# Mutations in a minibinder designed against a Cellulomonas TfoX N-terminal domain-containing protein

Target, the TfoX N-terminal domain-containing protein from Cellulomonas: MVDEVLVGRVRELVGARVPVEERRMFGGVAFLVGGHMAVGVSGKQGGLMVRVPPEETPSLLAEPGTRPFEMRGRGLAGWLLVEPGAVADDDELDRWVDAGVAHARSLPPKE

Starting minibinder, 67 residues: RIQELIDAFARGDTSLRRVREFAREVRDLGPEELEAAKRSVIRAVESVGSAESKDALLDVYAMLSLN

Backbone model:
Amino acid sequence: MVDEVLVGRVRELVGARVPVEERRMFGGVAFLVGGHMAVGVSGKQGGLMVRVPPEETPSLLAEPGTRPFEMRGRGLAGWLLVEPGAVADDDELDRWVDAGVAHARSLPPKE
Amino acid sequence: RIQELIDAFARGDTSLRRVREFAREVRDLGPEELEAAKRSVIRAVESVGSAESKDALLDVYAMLSLN
Repeated sequence: MVDEVLVGRVRELVGARVPVEERRMFGGVAFLVGGHMAVGVSGKQGGLMVRVPPEETPSLLAEPGTRPFEMRGRGLAGWLLVEPGAVADDDELDRWVDAGVAHARSLPPKE
Repeated sequence: RIQELIDAFARGDTSLRRVREFAREVRDLGPEELEAAKRSVIRAVESVGSAESKDALLDVYAMLSLN
């Protein structure tokens, strides 16, 4: 199902930075910061879904192990997927989690 | 149901309560319902004029896509 080890690694990293809401779904786990999705872990797609600034999406997609998150066959600016191999290293996971958390924190918190 | 929540997001009702309710509804969607919800979100994104509603709808689309 979902990679519970990856979920645990993400939980620890996000929780160390900010208050986080973890929402488990059938096929994945969403980590919300201020009511905004910062990162997600998908069992079906594998790996990490990361919310990033839309203007940074093209440069981040040039990194190995990333692919666009698509809607209607087109990549969504502001979202990307990071393959499991690219976040096997703790420093790389930390970097991606930091990016997602930082972007979510830049948005107005939901009430 | 899920459509009512999508409509609320489209109207700008993007409260934490609505997000929590949406996450709960998504947890138990079957494959047909999941795809219908995705199509409904896509339509809503195309019709909204506010950046806040669009942003919330894209969050919602991402949540649907975790499954």

The target site combines a hydrophobic surface, including Met25, Met37, Phe69, Met71 and Trp79, with the basic residues Arg23, Arg51, Arg72 and Lys110. Binder helix 4 covers much of the hydrophobic surface, helix 2 meets target Arg23 and Lys110, and helix 3 meets target Met71 and Arg72.

All structures and binding effects described here are computed, and none has been measured. Each mutant alters the current lead, the best binder up to that point.

## The central surface and its borders

Mutant 1 combines R24E, L58I, D59E and N67S. In the starting binder, Arg24 has no stable contact, Leu58 rests on target Met71 and Leu76, and Asn67 hydrogen-bonds to the backbone of target Phe26 and Gly27. Binder Asp59 pairs with target Arg51 and contacts Trp79 and the Met37 backbone.

The set is predicted to be helpful and becomes the current lead. Binder Glu24 forms a salt bridge with target Arg23, while Glu59 keeps the aspartate's partners and adds packing against target His36 and Met37. Binder Ile58 exchanges target Met71 for Trp79, Ser67 and Pro31 lie against target Phe26, and Asp55 loses its bridge to target Arg51. Charge complementarity at position 24 and longer reach at 59 are plausible reasons, although neither is isolated.

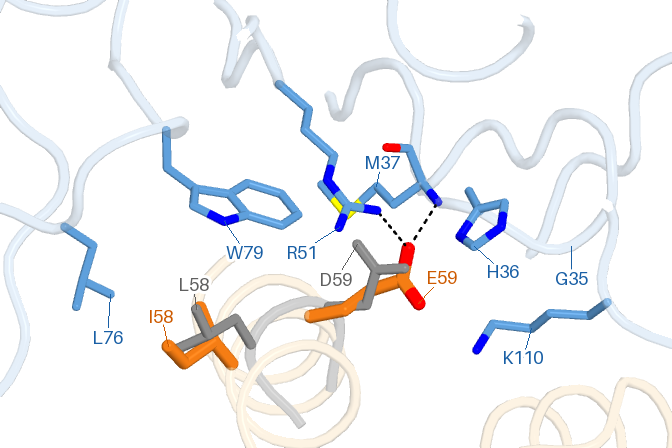
D59E and L58I near target Met37, Arg51 and Trp79, with old side chains gray, new ones orange and target residues blue. These views use one predicted model apiece and draw its polar contacts as dashes; some don't hold up in repeat predictions, and the text doesn't count them.

Mutant 2 carries V19Y, enlarging a helix 2 valine that touches target Lys110. It is predicted to be harmless but no improvement, so the current lead stands. The tyrosine keeps the packing and adds a hydrogen bond to that lysine, while binder Thr14 loses its own. These changes may cancel.

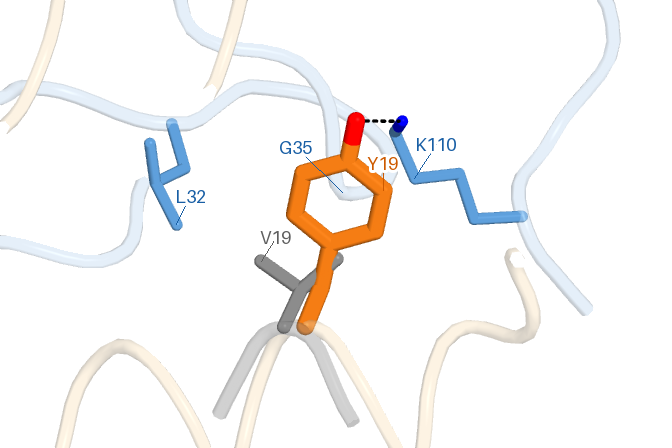
V19Y with target Leu32, Gly35 and Lys110.

In mutant 3, S67N restores the original C-terminal residue in place of the serine lying on target Phe26. The predicted effect is neutral, and serine stays. Asparagine also touches target Phe26 and gains a backbone hydrogen bond with Lys44, but binder Leu66 loses contact with target Ser42. This reversion suggests that N67S contributes little to mutant 1.

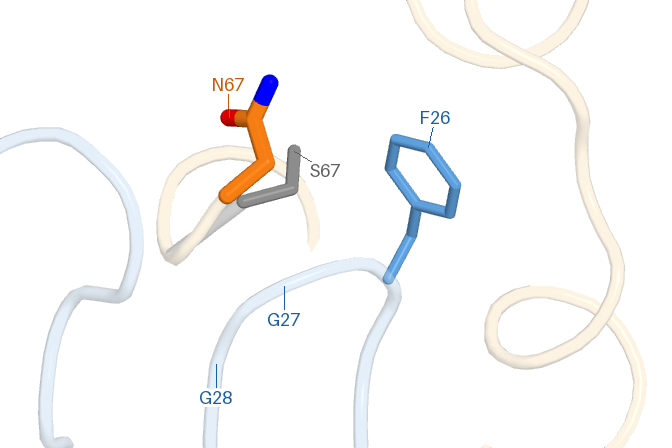
S67N beside target Phe26, Gly27 and Gly28.

Mutant 4 introduces A23D where a helix 2 alanine sits against target Arg23. The mutation is predicted to be harmful and is dropped. The aspartate forms a salt bridge with that arginine, but binder Glu24 loses the same partner and Pro31 leaves target Phe26. The neighboring acids probably compete, so the added charge brings little in return.

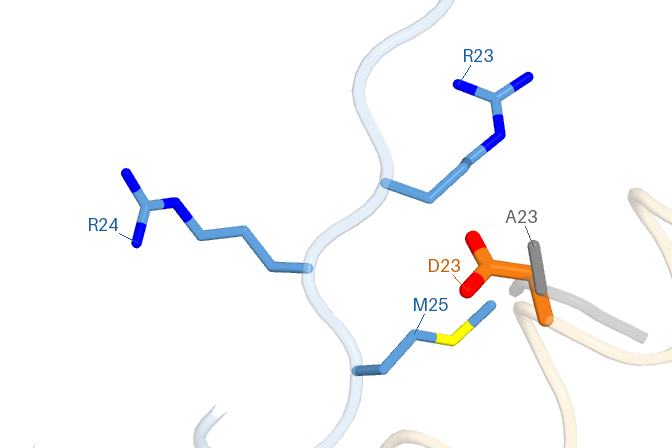
A23D opposite target Arg23, Arg24 and Met25.

Mutant 5 combines V19E, E24Y, V26I and S65L. In the current lead, these positions contact target Lys110, Arg23, Met25 and Phe69, respectively. Together the mutations are predicted to be harmful, and none is kept. Binder Glu19 gains a salt bridge with target Lys110 and Leu65 remains on target Phe69, but Tyr24 has no stable partner and Ile26 only grazes the target. Losing the bridge to target Arg23 and the packing on Met25 may outweigh the new ion pair.

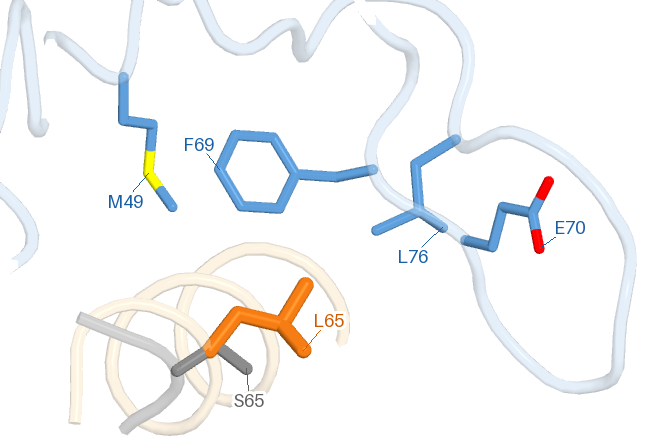
S65L among target Met49, Phe69, Glu70 and Leu76.

## The Arg51 region and the target loops

Mutant 6 carries T14V, I42V and E59I. The backbone of binder Thr14 hydrogen-bonds to target Lys110, Ile42 lies on target Met71 and Arg72, and Glu59 engages target His36, Met37, Arg51 and Trp79. This combination is predicted to be severely harmful and is rejected. No reliable bound arrangement emerges, so new contacts cannot be assigned. E59I is a reasonable suspect, since an isoleucine side chain can form neither a salt bridge nor a hydrogen bond, but the other mutations may contribute.

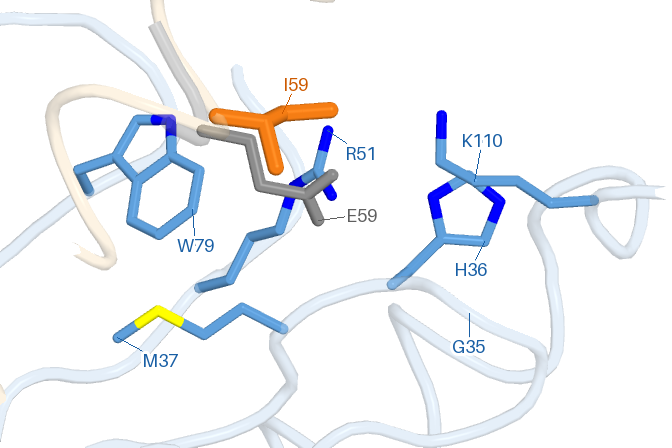
E59I superimposed on the current lead's pose, near target His36, Met37, Arg51 and Trp79.

Mutant 7, S67D, makes the terminal serine beside target Phe26 acidic. With no clear gain or loss, it is predicted to be harmless and is not adopted. Like asparagine, aspartate retains target Phe26 and adds a backbone hydrogen bond with Lys44, while binder Leu66 loses its bond to target Ser42. The terminus appears indifferent among these small polar residues.

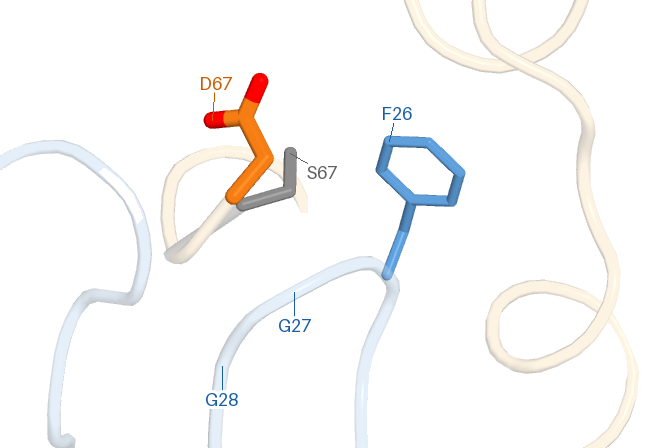
S67D next to target Phe26, Gly27 and Gly28.

Mutant 8 brings together R20T, E24L, R27K and E59A. Binder Arg20, Glu24 and Glu59 form salt bridges with target Glu21, Arg23 and Arg51, respectively, and binder Arg27 brushes target Arg24 and Met25. The set is predicted to be harmful, leaving the current lead in place. Those bridges all disappear: binder Thr20 and Lys27 make only glancing contact, Leu24 has no stable partner, and Ala59 keeps only target Trp79. Lost charge pairing is the likely cost, though it cannot be assigned to one position.

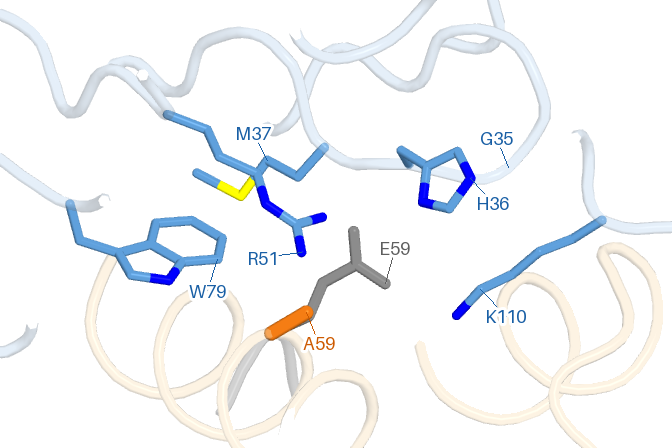
E59A with target His36, Met37, Arg51 and Trp79.

In mutant 9, T14A shortens the loop residue whose backbone hydrogen-bonds to target Lys110. Predicted binding is essentially unchanged, and threonine is retained. Alanine makes the same bond, as expected for an interaction that does not use the side chain.

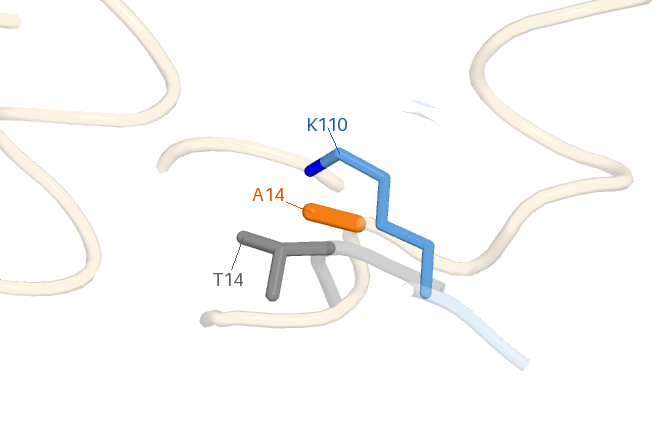
T14A beside target Lys110.

Mutant 10 combines L16M, E24Q, E59R and A62I. Binder Leu16 touches target Lys110 and Glu111, the two glutamates pair with target Arg23 and Arg51, and binder Ala62 fits against target Phe69 and Trp79. The result is predicted to be very harmful and is discarded. The complex cannot be modelled with confidence, so any explanation is tentative. Arginine at position 59 would bring positive charge toward target Arg51, and a branched isoleucine at 62 could crowd the aromatic rings.

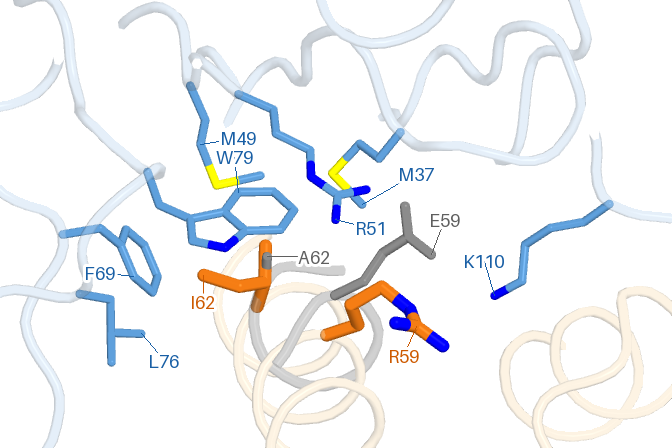
E59R and A62I with target Met37, Arg51, Phe69 and Trp79.

Mutant 11 places P31K in helix 3, where proline rests on target Phe26. It is predicted to be harmless, without enough difference to replace the current lead. Lysine only skims the ring, and binder Ser67 gains a backbone hydrogen bond with target Lys44. Close packing at position 31 therefore seems dispensable.

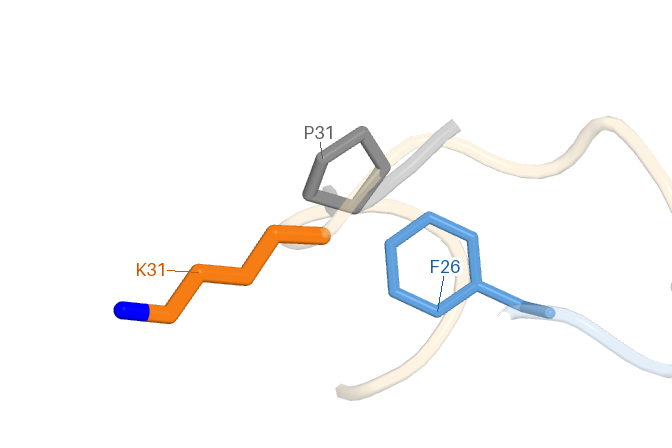
P31K beside target Phe26.

## Positions outside the contact surface

Mutant 12 carries F9M, V41A and E52R, in helices 1, 3 and 4. None of the original residues contacts the target consistently. The combination is predicted to be helpful and becomes the current lead. The new side chains also lack stable target contacts, but binder Asp55 regains its bridge to target Arg51 and Glu46 packs against target Arg72. Meanwhile, binder Thr14 releases target Lys110 and Ile58 leaves target Leu76. An indirect adjustment of helix packing is possible, and no single mutation can take the credit.

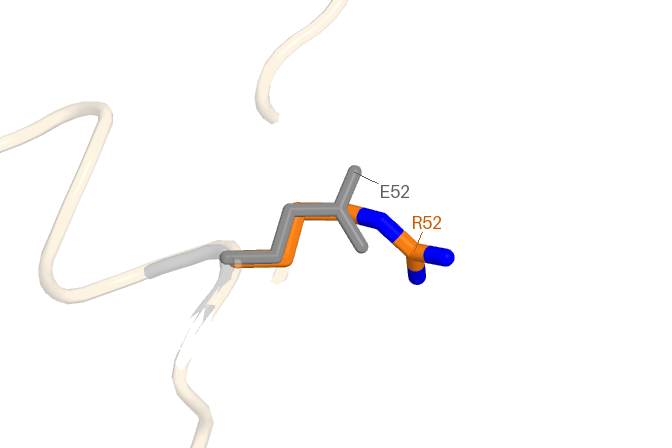
E52R, with no target residue near enough to draw.

Mutant 13 is V48A, at a binder loop position with no stable target contact. It is predicted to be harmful, so valine stays. Alanine likewise has no partner, and binder Thr14 recovers its hydrogen bond to target Lys110. The contacts do not explain the result; valine may support the binder's own fold.

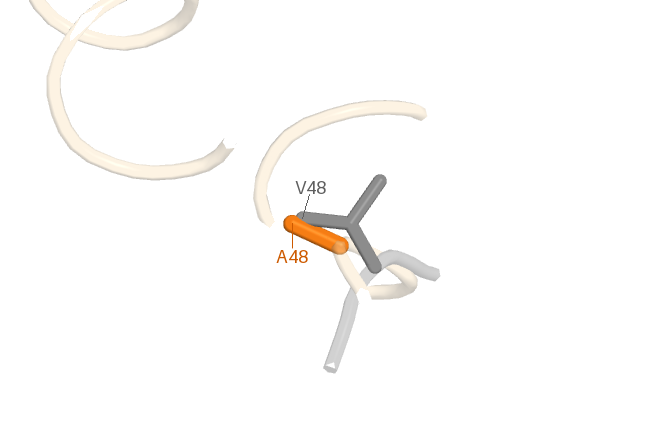
V48A, with no target residue within drawing range.

## The surface around Met25 and Phe26

Mutant 14 introduces M63S in helix 4, where methionine lies against target Met25, Ala30, Leu32 and Met37. This mutation is predicted to be harmful and is not carried forward. Serine scarcely reaches target Met25 and Met37, and salt bridges from binder Glu24 to target Arg23 and from binder Glu59 to target Lys110 are lost. A short polar side chain probably leaves this hydrophobic patch poorly covered.

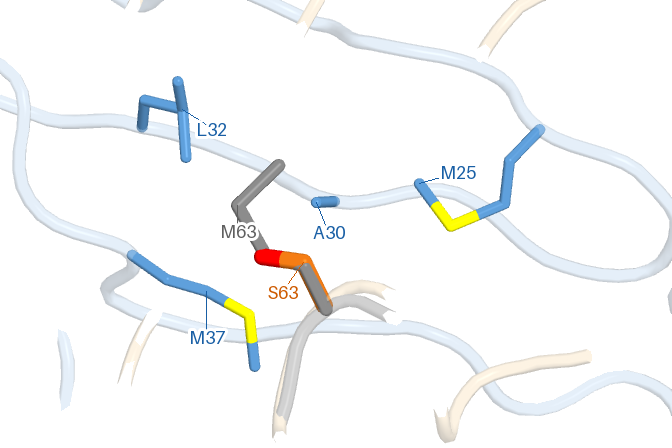
M63S facing target Met25, Ala30, Leu32 and Met37.

Mutant 15 combines R27E, P31K and L34F. Binder Arg27 lightly touches target Arg24, Met25 and Phe26, while binder Pro31 and Leu34 both rest on that phenylalanine. The current lead is retained because the set is predicted to be harmful. Binder Lys31 and Phe34 still contact the ring, but the lysine approaches the like charge of target Lys44. Binder Glu27 forms no salt bridge, and Glu24 loses its bridge to target Arg23. Since P31K alone appears harmless in the earlier lead, the cost may come from the other mutations or their combination.

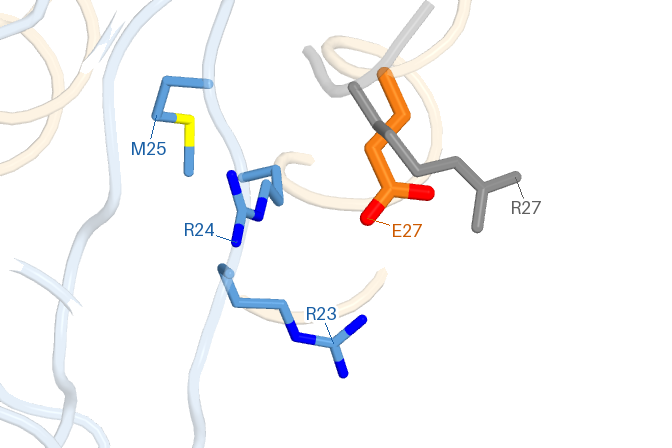
R27E near target Arg23, Arg24 and Met25.

Mutant 16 carries L64V, replacing a helix 4 leucine that has no consistent target contact. It is predicted to be helpful and becomes the current lead. Valine itself only grazes target Met25. Elsewhere, binder Tyr61 hydrogen-bonds to the backbone of target Glu70, and binder Glu35 pairs with target Lys44, although binder Lys38 also nears that positive charge. Binder Met63 loses target Ala30, and Leu66 loses a backbone bond with target Gly43. The benefit is probably indirect, perhaps through a small shift in how helices 3 and 4 sit.

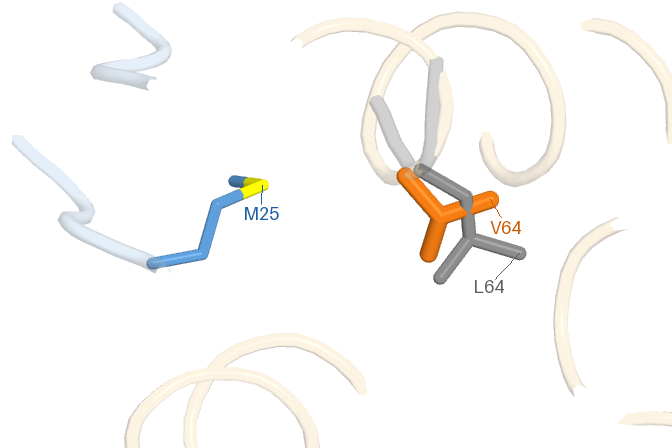
L64V beside target Met25.

## The complete interface

Mutant 16 is the best design overall and is predicted to bind far better than the start, with a confidently modelled interface. It carries F9M, R24E, V41A, E52R, L58I, D59E, L64V and N67S.

Final sequence: RIQELIDAMARGDTSLRRVREFAEEVRDLGPEELEAAKRSAIRAVESVGSARSKDALIEVYAMVSLS

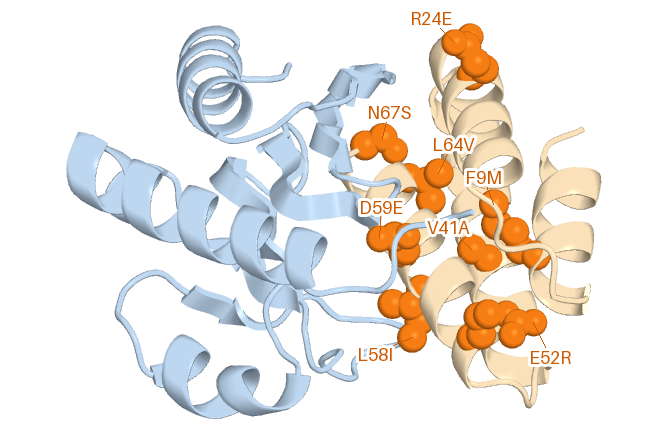
The final complex, with the target pale blue, the binder pale orange and side chains that differ from the start as orange spheres.

The predictions favor a hydrophobic face on helix 4. Binder Ile58, Tyr61 and a small Ala62 cover the target surface around Phe69 and Trp79, Met63 supplies a long nonpolar side chain to target Met25 and Leu32, and Leu66 reaches target Ala30, Met37 and Met49. On helix 3, Ile42 and Val45 cover target Met71. Of these binder positions, only 63 is tested alone.

Around this face, the predictions favor acids matched to the target's basic residues: binder Glu24 with Arg23, Glu35 with Lys44, Glu46 with Arg72, and Asp55 and Glu59 with Arg51. Every mutant lacking Glu24 or Glu59 after their introduction fares worse, though always alongside other mutations. Binder positions 14, 19, 31 and 67 tolerate the single mutations tried. The changes to avoid, on these predictions, are removing the acids at 24 and 59, adding a competing acid at 23, making position 63 small and polar, and trimming binder Val48 to alanine.